A helical minibinder against a bacterial response regulator

The starting design is a 69-residue minibinder that lays two helices against a bacterial response regulator, or possibly one domain of it. Nothing here comes from the lab: every structure and every outcome is a computed prediction.

Target sequence: MSDTKARLLLVDDEESFRTTLGKRLTERQYDVKSVGSGMEALDLLATTPIDVVILDIRMPGLSGIETLAEIRAKHLGVEVVLLTGHGDVPSAVEGMRLGAFDYLMKPYEIEGLLAKIEEAHAVKKEREERLRKAEERAQLDRLEKSMRF

Starting binder: SEELYAEMLALLERIAAIKKKLKRNPDMSGEERERLEREKAETIEEFFRVYELYEEDERRRRRNGGDDD

This is the structural model for those sequences.
Amino acid sequence: MSDTKARLLLVDDEESFRTTLGKRLTERQYDVKSVGSGMEALDLLATTPIDVVILDIRMPGLSGIETLAEIRAKHLGVEVVLLTGHGDVPSAVEGMRLGAFDYLMKPYEIEGLLAKIEEAHAVKKEREERLRKAEERAQLDRLEKSMRF
Amino acid sequence: SEELYAEMLALLERIAAIKKKLKRNPDMSGEERERLEREKAETIEEFFRVYELYEEDERRRRRNGGDDD
């Protein structure tokens, strides 16, 4: 069913924030995983299908940016939304340069975060549909060639 | 200053907007794509120039916070 919500990974070192946001996202029917570090995020991404990563960069700023760089290098199908605070604007710019889908400034309304998640998921789904159609066309072309004698 | 910070945020928004346009239009011409990539790069450079001004202004305000006469 096209009812499938984005599969989410929340990356933030603040346990209370992860728990609260994770609960609110789960109540909205998202499949949510959460981890407290960039290394844990990379470990989980290696074995678990995820559509959108919500990545806080306020922890030692470059570690969040390093996590993003690894995701972009190893998991191109995953879109990343950055959560950034007042002091992190330069890091958010670097994250956008490195391939993050979008950013959201703290404090934010949850509806704003949901909108970013849905935009990221839509782009991922459109890309996947285009790839699927291209493969189907290639299969038909091969079949048509074999049928021409 | 507040003006420099606001300019930083505006430049970040512009970078994000260009990136979304690139992502949402995979069939754009190579010329248009190259133009947008150049605009994005130039906007990032402008951001860091403004950021340096902001940081210097904040550093001066910290030094003068209690003794600015």

The binder's Leu12, Ile15, Ile44, Phe47, Phe48 and Tyr51 cover a nonpolar patch on a target helix, around Val89, Pro90 and Val93. To one side, binder Tyr5 meets target His86. To the other, binder Lys20 and Lys23 reach acidic target residues. Each mutant is made from, and compared with, the working design, meaning the best so far.

What happens with L12Y+E13T? The mutant ranks worse. In the starting design, Leu12 rests on the target's Ala92, Val93 and Tyr103, and Glu13 hydrogen-bonds to that tyrosine. A bulky phenol may not fit the leucine's space, but the mutant has no reliable pose in which to check.

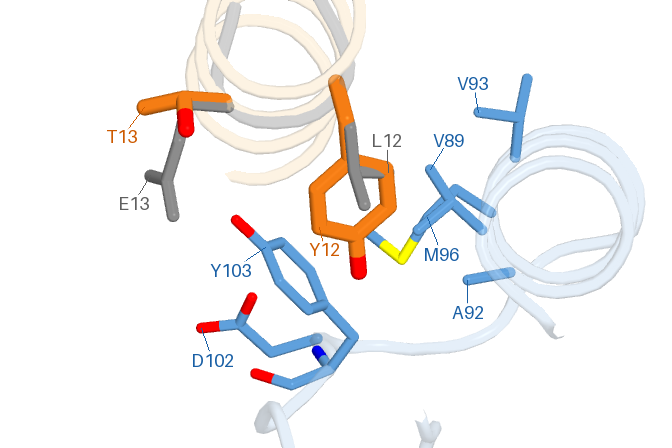
L12Y+E13T is laid onto the earlier pose near target Ala92, Val93 and Tyr103, with old side chains gray, new ones orange and target residues blue. Dashes in these pictures mark polar contacts in a single prediction; the description keeps to bonds found in a majority of the models.

How does L9Y+A16I+F47V+Y51F fare? It is a predicted loss, and its placement is uncertain. The binder's Leu9 and Ala16, which lie against target Met105 and Tyr103 respectively, both grow, while Phe47 shrinks over the nonpolar patch and Tyr51 loses its hydroxyl. Crowding in one place and a gap in another are both plausible.

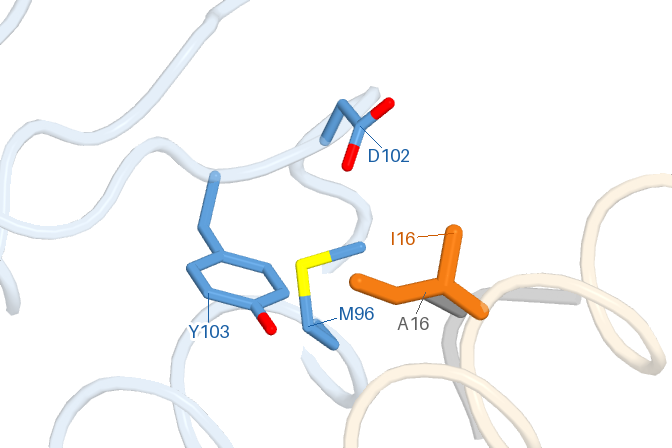
A16I is shown with target Met96, Asp102 and Tyr103.

What about M8Q+E13A? This mutant ranks better and becomes the working design. Met8 packed on target Val89, which Gln8 only grazes, and Ala13 gives up the glutamate's hydrogen bond for a faint touch on target Tyr103. Binder Lys23 picks up a contact with target Val123, but the contacts offer no clear explanation for the gain.

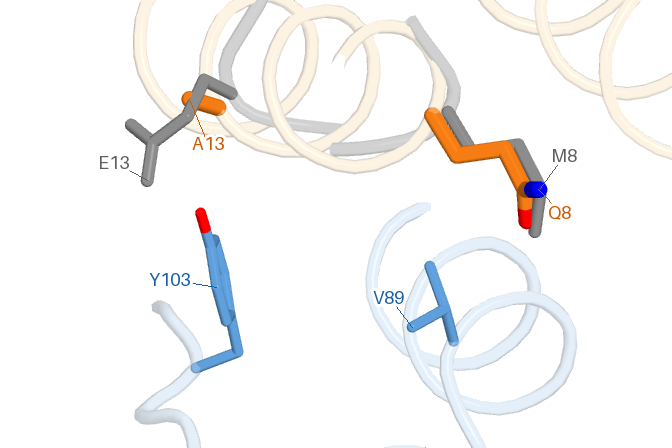
M8Q+E13A is shown with target Val89 and Tyr103.

Where does L9I+P26S+F47Q+F48Y lead? To a large predicted loss, with no dependable pose. The binder's Phe47 and Phe48 both cover target Val93, and both become more polar, which probably suits a hydrocarbon surface poorly. Reshaping Leu9, or removing the proline that leans on target Arg130, could also contribute.

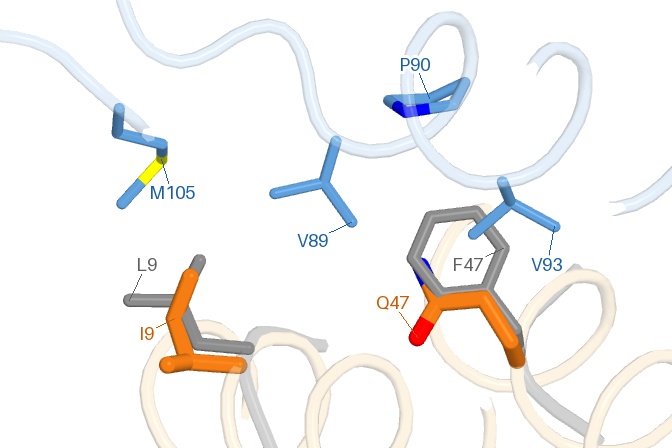
F47Q and L9I are shown with target Val89, Pro90, Val93 and Met105.

How does Y5R+K19Y+F47I+F48L compare? Predicted binding is reduced. Three binder rings disappear: Tyr5 from beside target His86, and Phe47 and Phe48 from the nonpolar patch. A new one replaces Lys19 near target Met96. Lost flat packing surface is a reasonable suspect, though the new arrangement is unresolved.

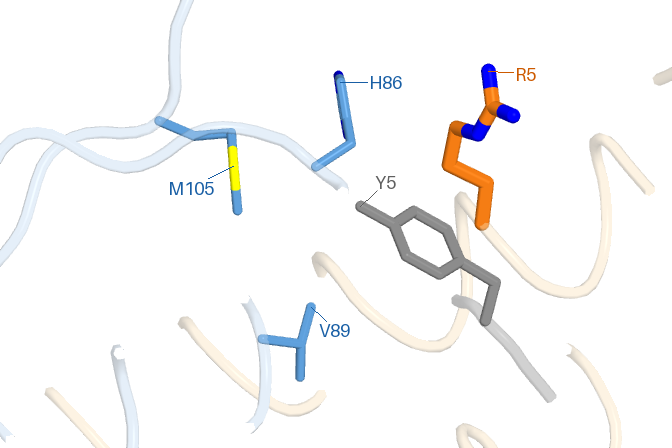
Y5R is shown with target His86, Val89 and Met105.

What does K20P+D27E+I44A+F47H do? It is predicted to destabilize the complex greatly, and no clear pose emerges. Proline tends to break a helix, and here it also removes Lys20's salt bridges to target Asp102 and Glu119. Ala44 and His47 offer target Val93 less nonpolar surface, while Glu27 lengthens a salt-bridge partner of target Arg130.

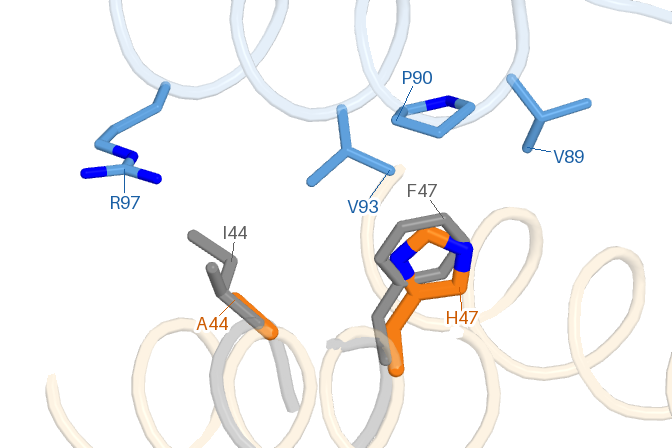
F47H and I44A are laid onto the earlier pose near target Val89, Pro90, Val93 and Arg97.

And L12V+I15A+K20R+P26E? This mutant ranks far worse. Two binder side chains on target Val93, Leu12 and Ile15, shrink together, which may hollow out the interface. Arg20 keeps its positive charge, and Glu26 replaces the proline beside target Arg130. With no trustworthy pose, their separate effects are unknown.

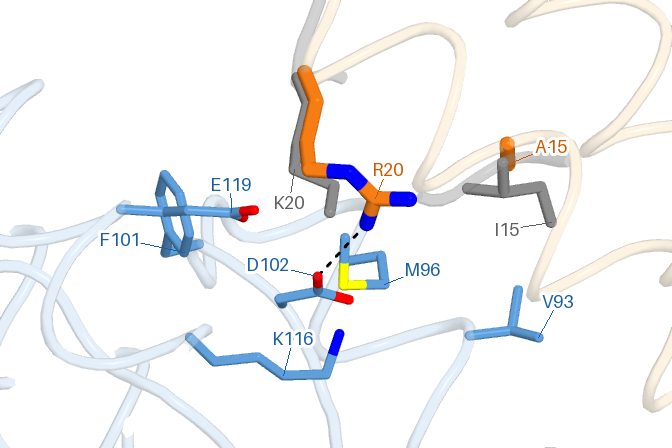
K20R and I15A are shown with target Val93, Met96, Asp102 and Glu119.

What comes of L12A+K20R+K23H+I44L? The combination is predicted to be very harmful, and its position is unsettled. Alanine cannot fill the space of binder Leu12, and a mostly neutral histidine is a poor stand-in for Lys23 in its salt bridge with target Glu79. Either could matter, as could the changes of shape at binder positions 20 and 44.

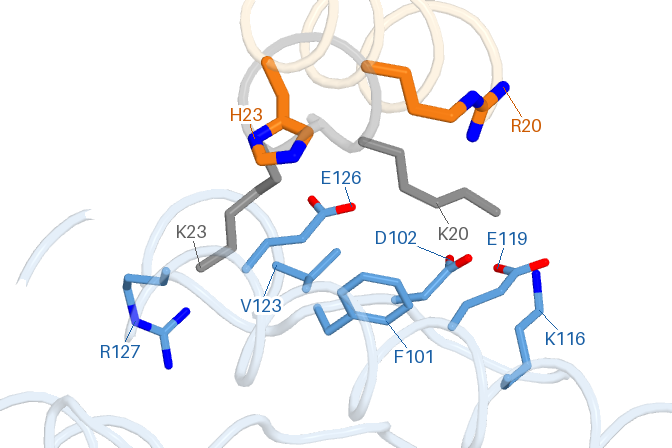
K20R and K23H are shown with target Phe101, Asp102, Glu119 and Val123.

How does Y5F+A16D+R24K+F48S turn out? Predicted binding is sharply reduced, with no convincing pose. Asp16 brings a charge to where alanine sat against target Tyr103, and Ser48 takes a ring away from target Val93. Both look costly, but the binder also loses Tyr5's hydroxyl and swaps the arginine resting on target Val123.

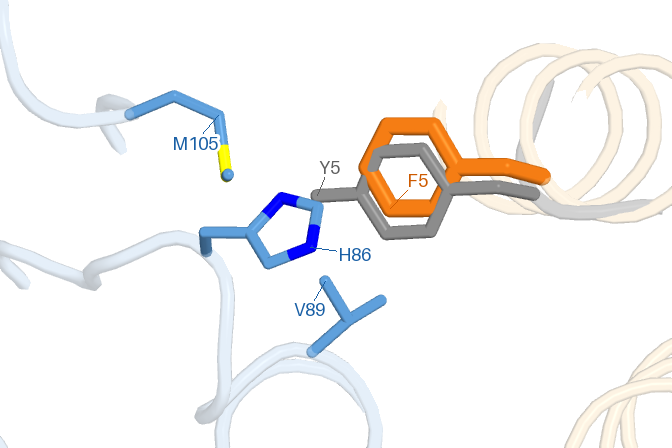
Y5F is laid onto the earlier pose near target His86, Val89 and Met105.

What does Y5L do alone? It ranks worse. The binder's Tyr5 hydrogen-bonds to target His86, including its backbone, and packs on both His86 and Val89. Leucine keeps no lasting contact with the target. So the tyrosine appears to contribute, though this mutant cannot tell us whether through its ring or its hydroxyl.

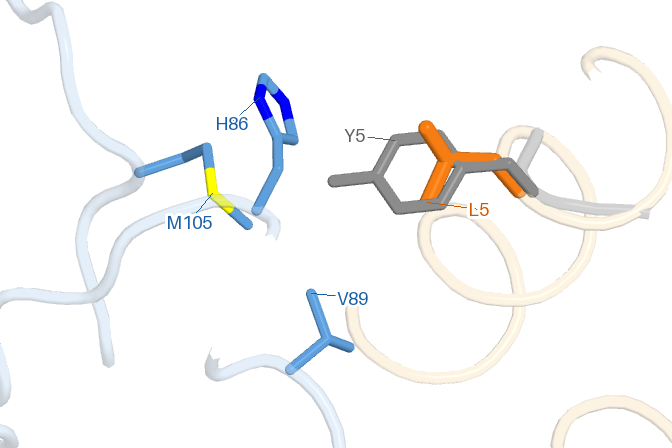
Y5L is shown with target His86, Val89 and Met105.

What is the effect of L12W+A13L? A large predicted loss. The biggest side chain of all replaces binder Leu12 between target Ala92, Val93 and Tyr103, while its neighbor, which hardly reaches Tyr103, grows too. Overcrowding is a natural guess, although the mutant cannot be placed with confidence.

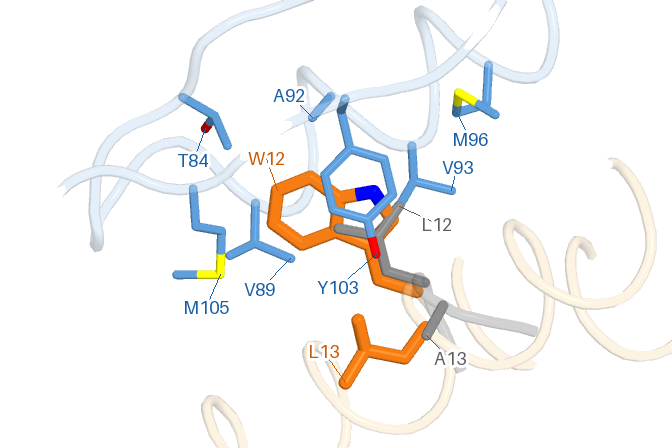
L12W+A13L is shown with target Ala92, Val93, Met96 and Tyr103.

How about E2K+A41D+I44V+E45D? It ranks far better, and all four substitutions enter the working design. Binder positions 2, 41 and 45 have no stable target contact before or after. Val44 packs on target Val93 and Arg97 just as isoleucine did, and binder Leu12 now also reaches target Val89. The helices may seat a little differently, but the contacts do not account for so large a gain, and no single substitution can claim it.

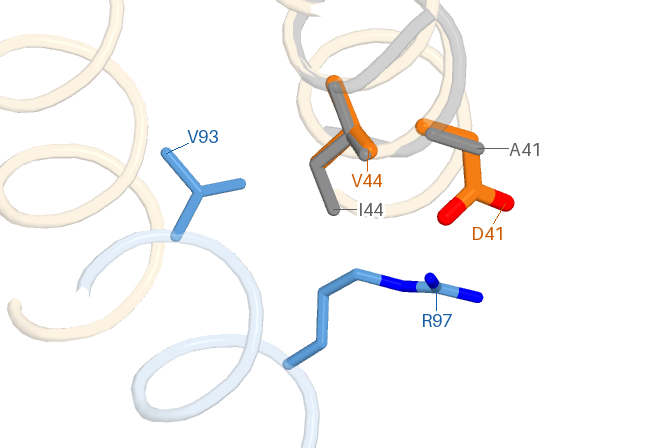
I44V and A41D are shown with target Val93 and Arg97.

What does L12W do by itself? It is predicted to be very harmful, leaving no reliable pose. The leucine it replaces now touches four target residues: Val89, Ala92, Val93 and Tyr103. Every mutant with a larger or smaller residue here has ranked lower, which suggests a closely fitted space, though only tryptophan has been tried alone.

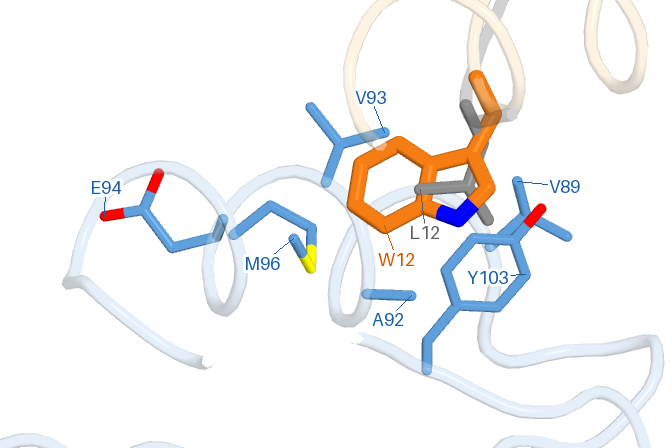
L12W is laid onto the earlier pose near target Val89, Ala92, Val93 and Tyr103.

And Y5F by itself? Predicted binding is essentially unchanged, and the working design keeps its tyrosine. Phenylalanine loses the hydrogen bonds to target His86 but still packs on His86 and Val89. Set beside Y5L, made in an earlier working design, this suggests that the ring matters more than the hydroxyl.

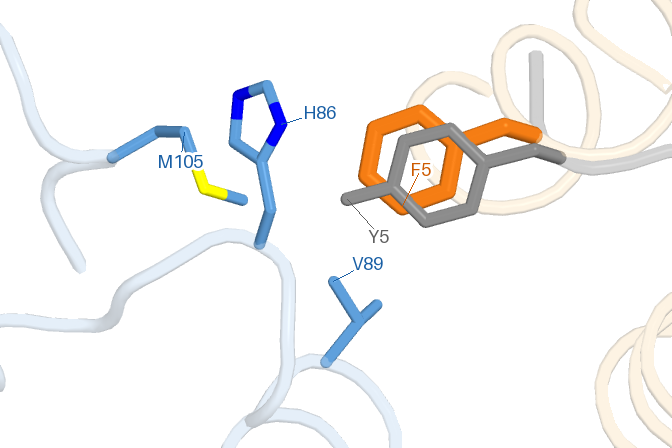
Y5F is shown with target His86, Val89 and Met105.

Where does K23Q+V44R+F47Y+Y51W land? It ranks far worse, and its pose is uncertain. Gln23 cannot form the lysine's salt bridge with target Glu79. Arg44 puts a positive charge where valine touched target Arg97, and both binder rings over target Pro90 grow. Repulsion, crowding and the lost charge pair are all candidates.

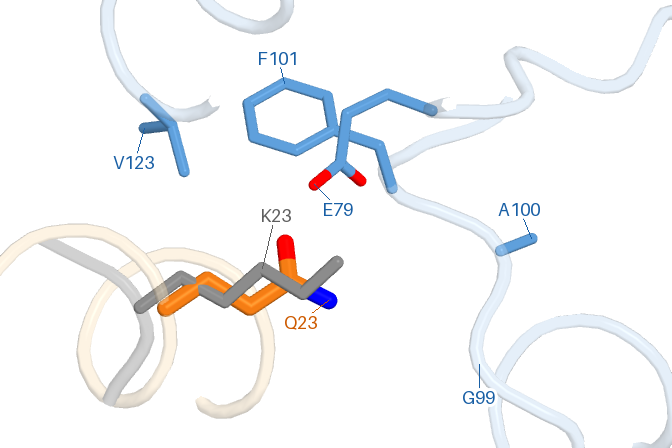
K23Q is laid onto the earlier pose near target Glu79, Gly99 and Phe101.

What follows from the single substitution F47L? A large predicted loss. Phenylalanine spans target Val89, Pro90 and Val93, whereas leucine reaches only Val89. The binder's Tyr5 and Leu9 also lose their packing on Val89, and new contacts elsewhere, including a salt bridge from binder Arg24 to target Glu126, do not compensate. Being nonpolar seems insufficient here; the ring's breadth probably helps seat the binder.

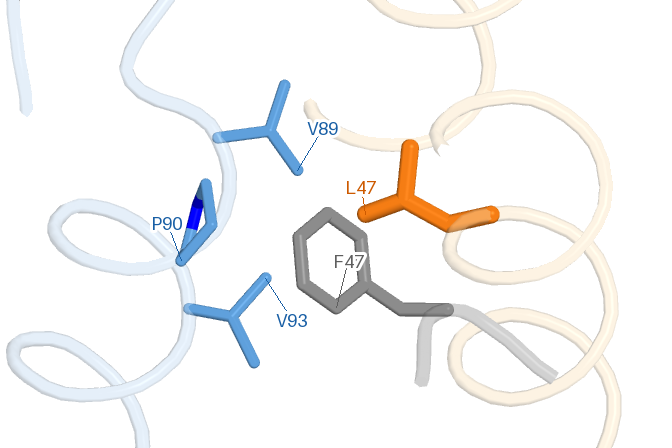
F47L is shown with target Val89, Pro90 and Val93.

What about F47E? It is predicted to destabilize the complex severely, and no firm pose remains. Glutamate removes the same ring and offers a charge to target Val89, Pro90 and Val93, none of whose side chains can pair with it. The two single mutants together make Phe47 a likely contributor to the earlier losses in which it was replaced.

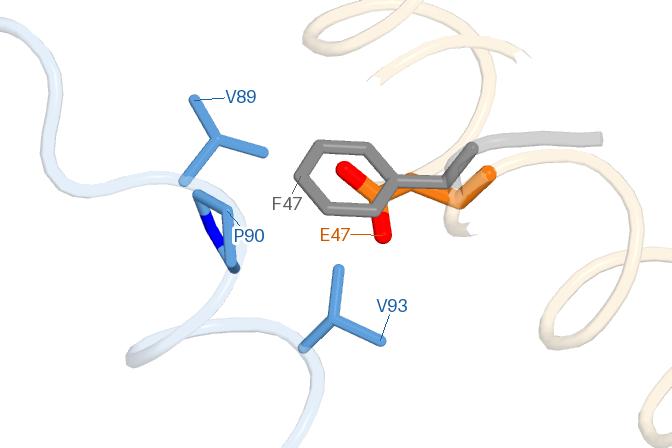
F47E is shown with target Val89, Pro90 and Val93.

What does Q8M+A13E+I15A+K19M bring? It is predicted to be harmless, ranking about the same, and is not carried forward. Met8 packs on target Val89 again, Glu13 just brushes Tyr103, and Met19 adds Arg97 to the lysine's contact with Met96. Meanwhile Ala15 lets go of target Val93, and binder Lys20 loses its salt bridge to target Glu119. Gains and losses may cancel, or these positions may simply be tolerant.

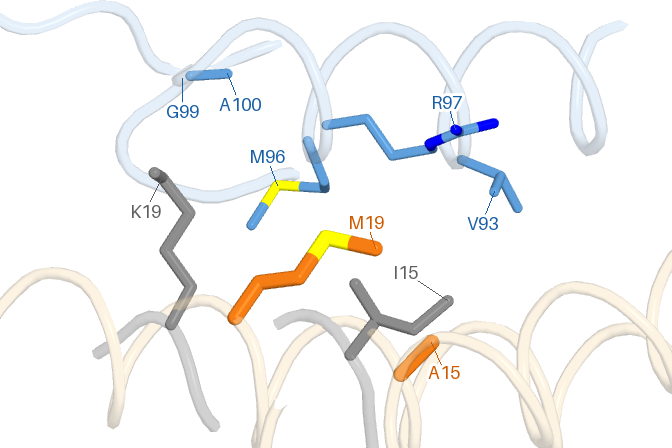
K19M and I15A are shown with target Val93, Met96 and Arg97.

What happens with K40F? The mutant ranks better and becomes the working design. Lys40 had no steady contact with the target, but phenylalanine packs on its Met96 and Arg97. Binder Ile15 also gains Met96, while Leu9 loses target Met105. A ring suits both methionine and the long stem of arginine, so the gain probably comes from extending the nonpolar interface.

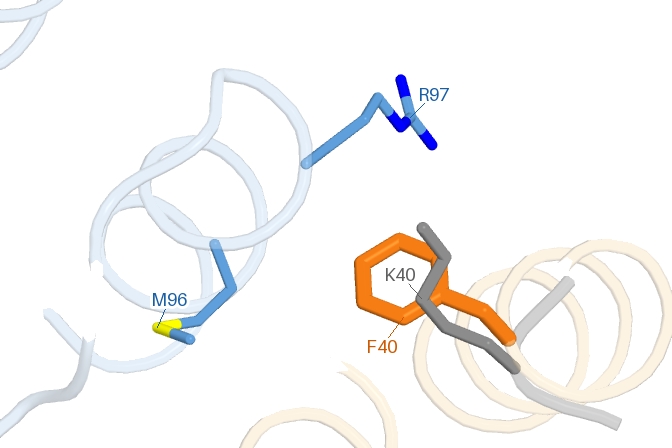
K40F is shown with target Met96 and Arg97.

The best design overall is therefore E2K+M8Q+E13A+K40F+A41D+I44V+E45D. It ranks far better than the start, and its interface is predicted with confidence.

Final binder: SKELYAEQLALLARIAAIKKKLKRNPDMSGEERERLEREFDETVDEFFRVYELYEEDERRRRRNGGDDD

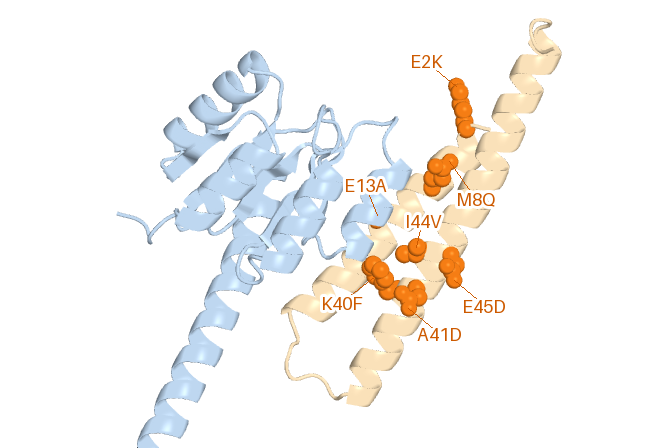
The final complex is shown with the target pale blue, the binder pale orange and the side chains that differ from the start as orange spheres.

What, then, does this target want from a binder? The predictions favor close nonpolar packing on its helix from Val89 to Arg97. On the binder, that means phenylalanine at 47 across target Val89, Pro90 and Val93, and leucine at 12 between that helix and target Tyr103. They also favor an aromatic ring at 5 against target His86, with the hydroxyl optional, and phenylalanine at 40 on target Met96 and Arg97.

The evidence is weaker for positions changed only in groups. The best design keeps a small Ala16, a compact Val44 and rings at 48 and 51, with Lys20, Lys23 and Arg24 pairing with the target's acidic Asp102, Glu79 and Glu119. Binder positions 8, 13, 15 and 19 seem more forgiving. The predictions argue against a bulky residue at 12, a smaller or charged one at 47, and losing the ring at 5, and more tentatively against polar groups on the nonpolar patch or a proline within the first helix.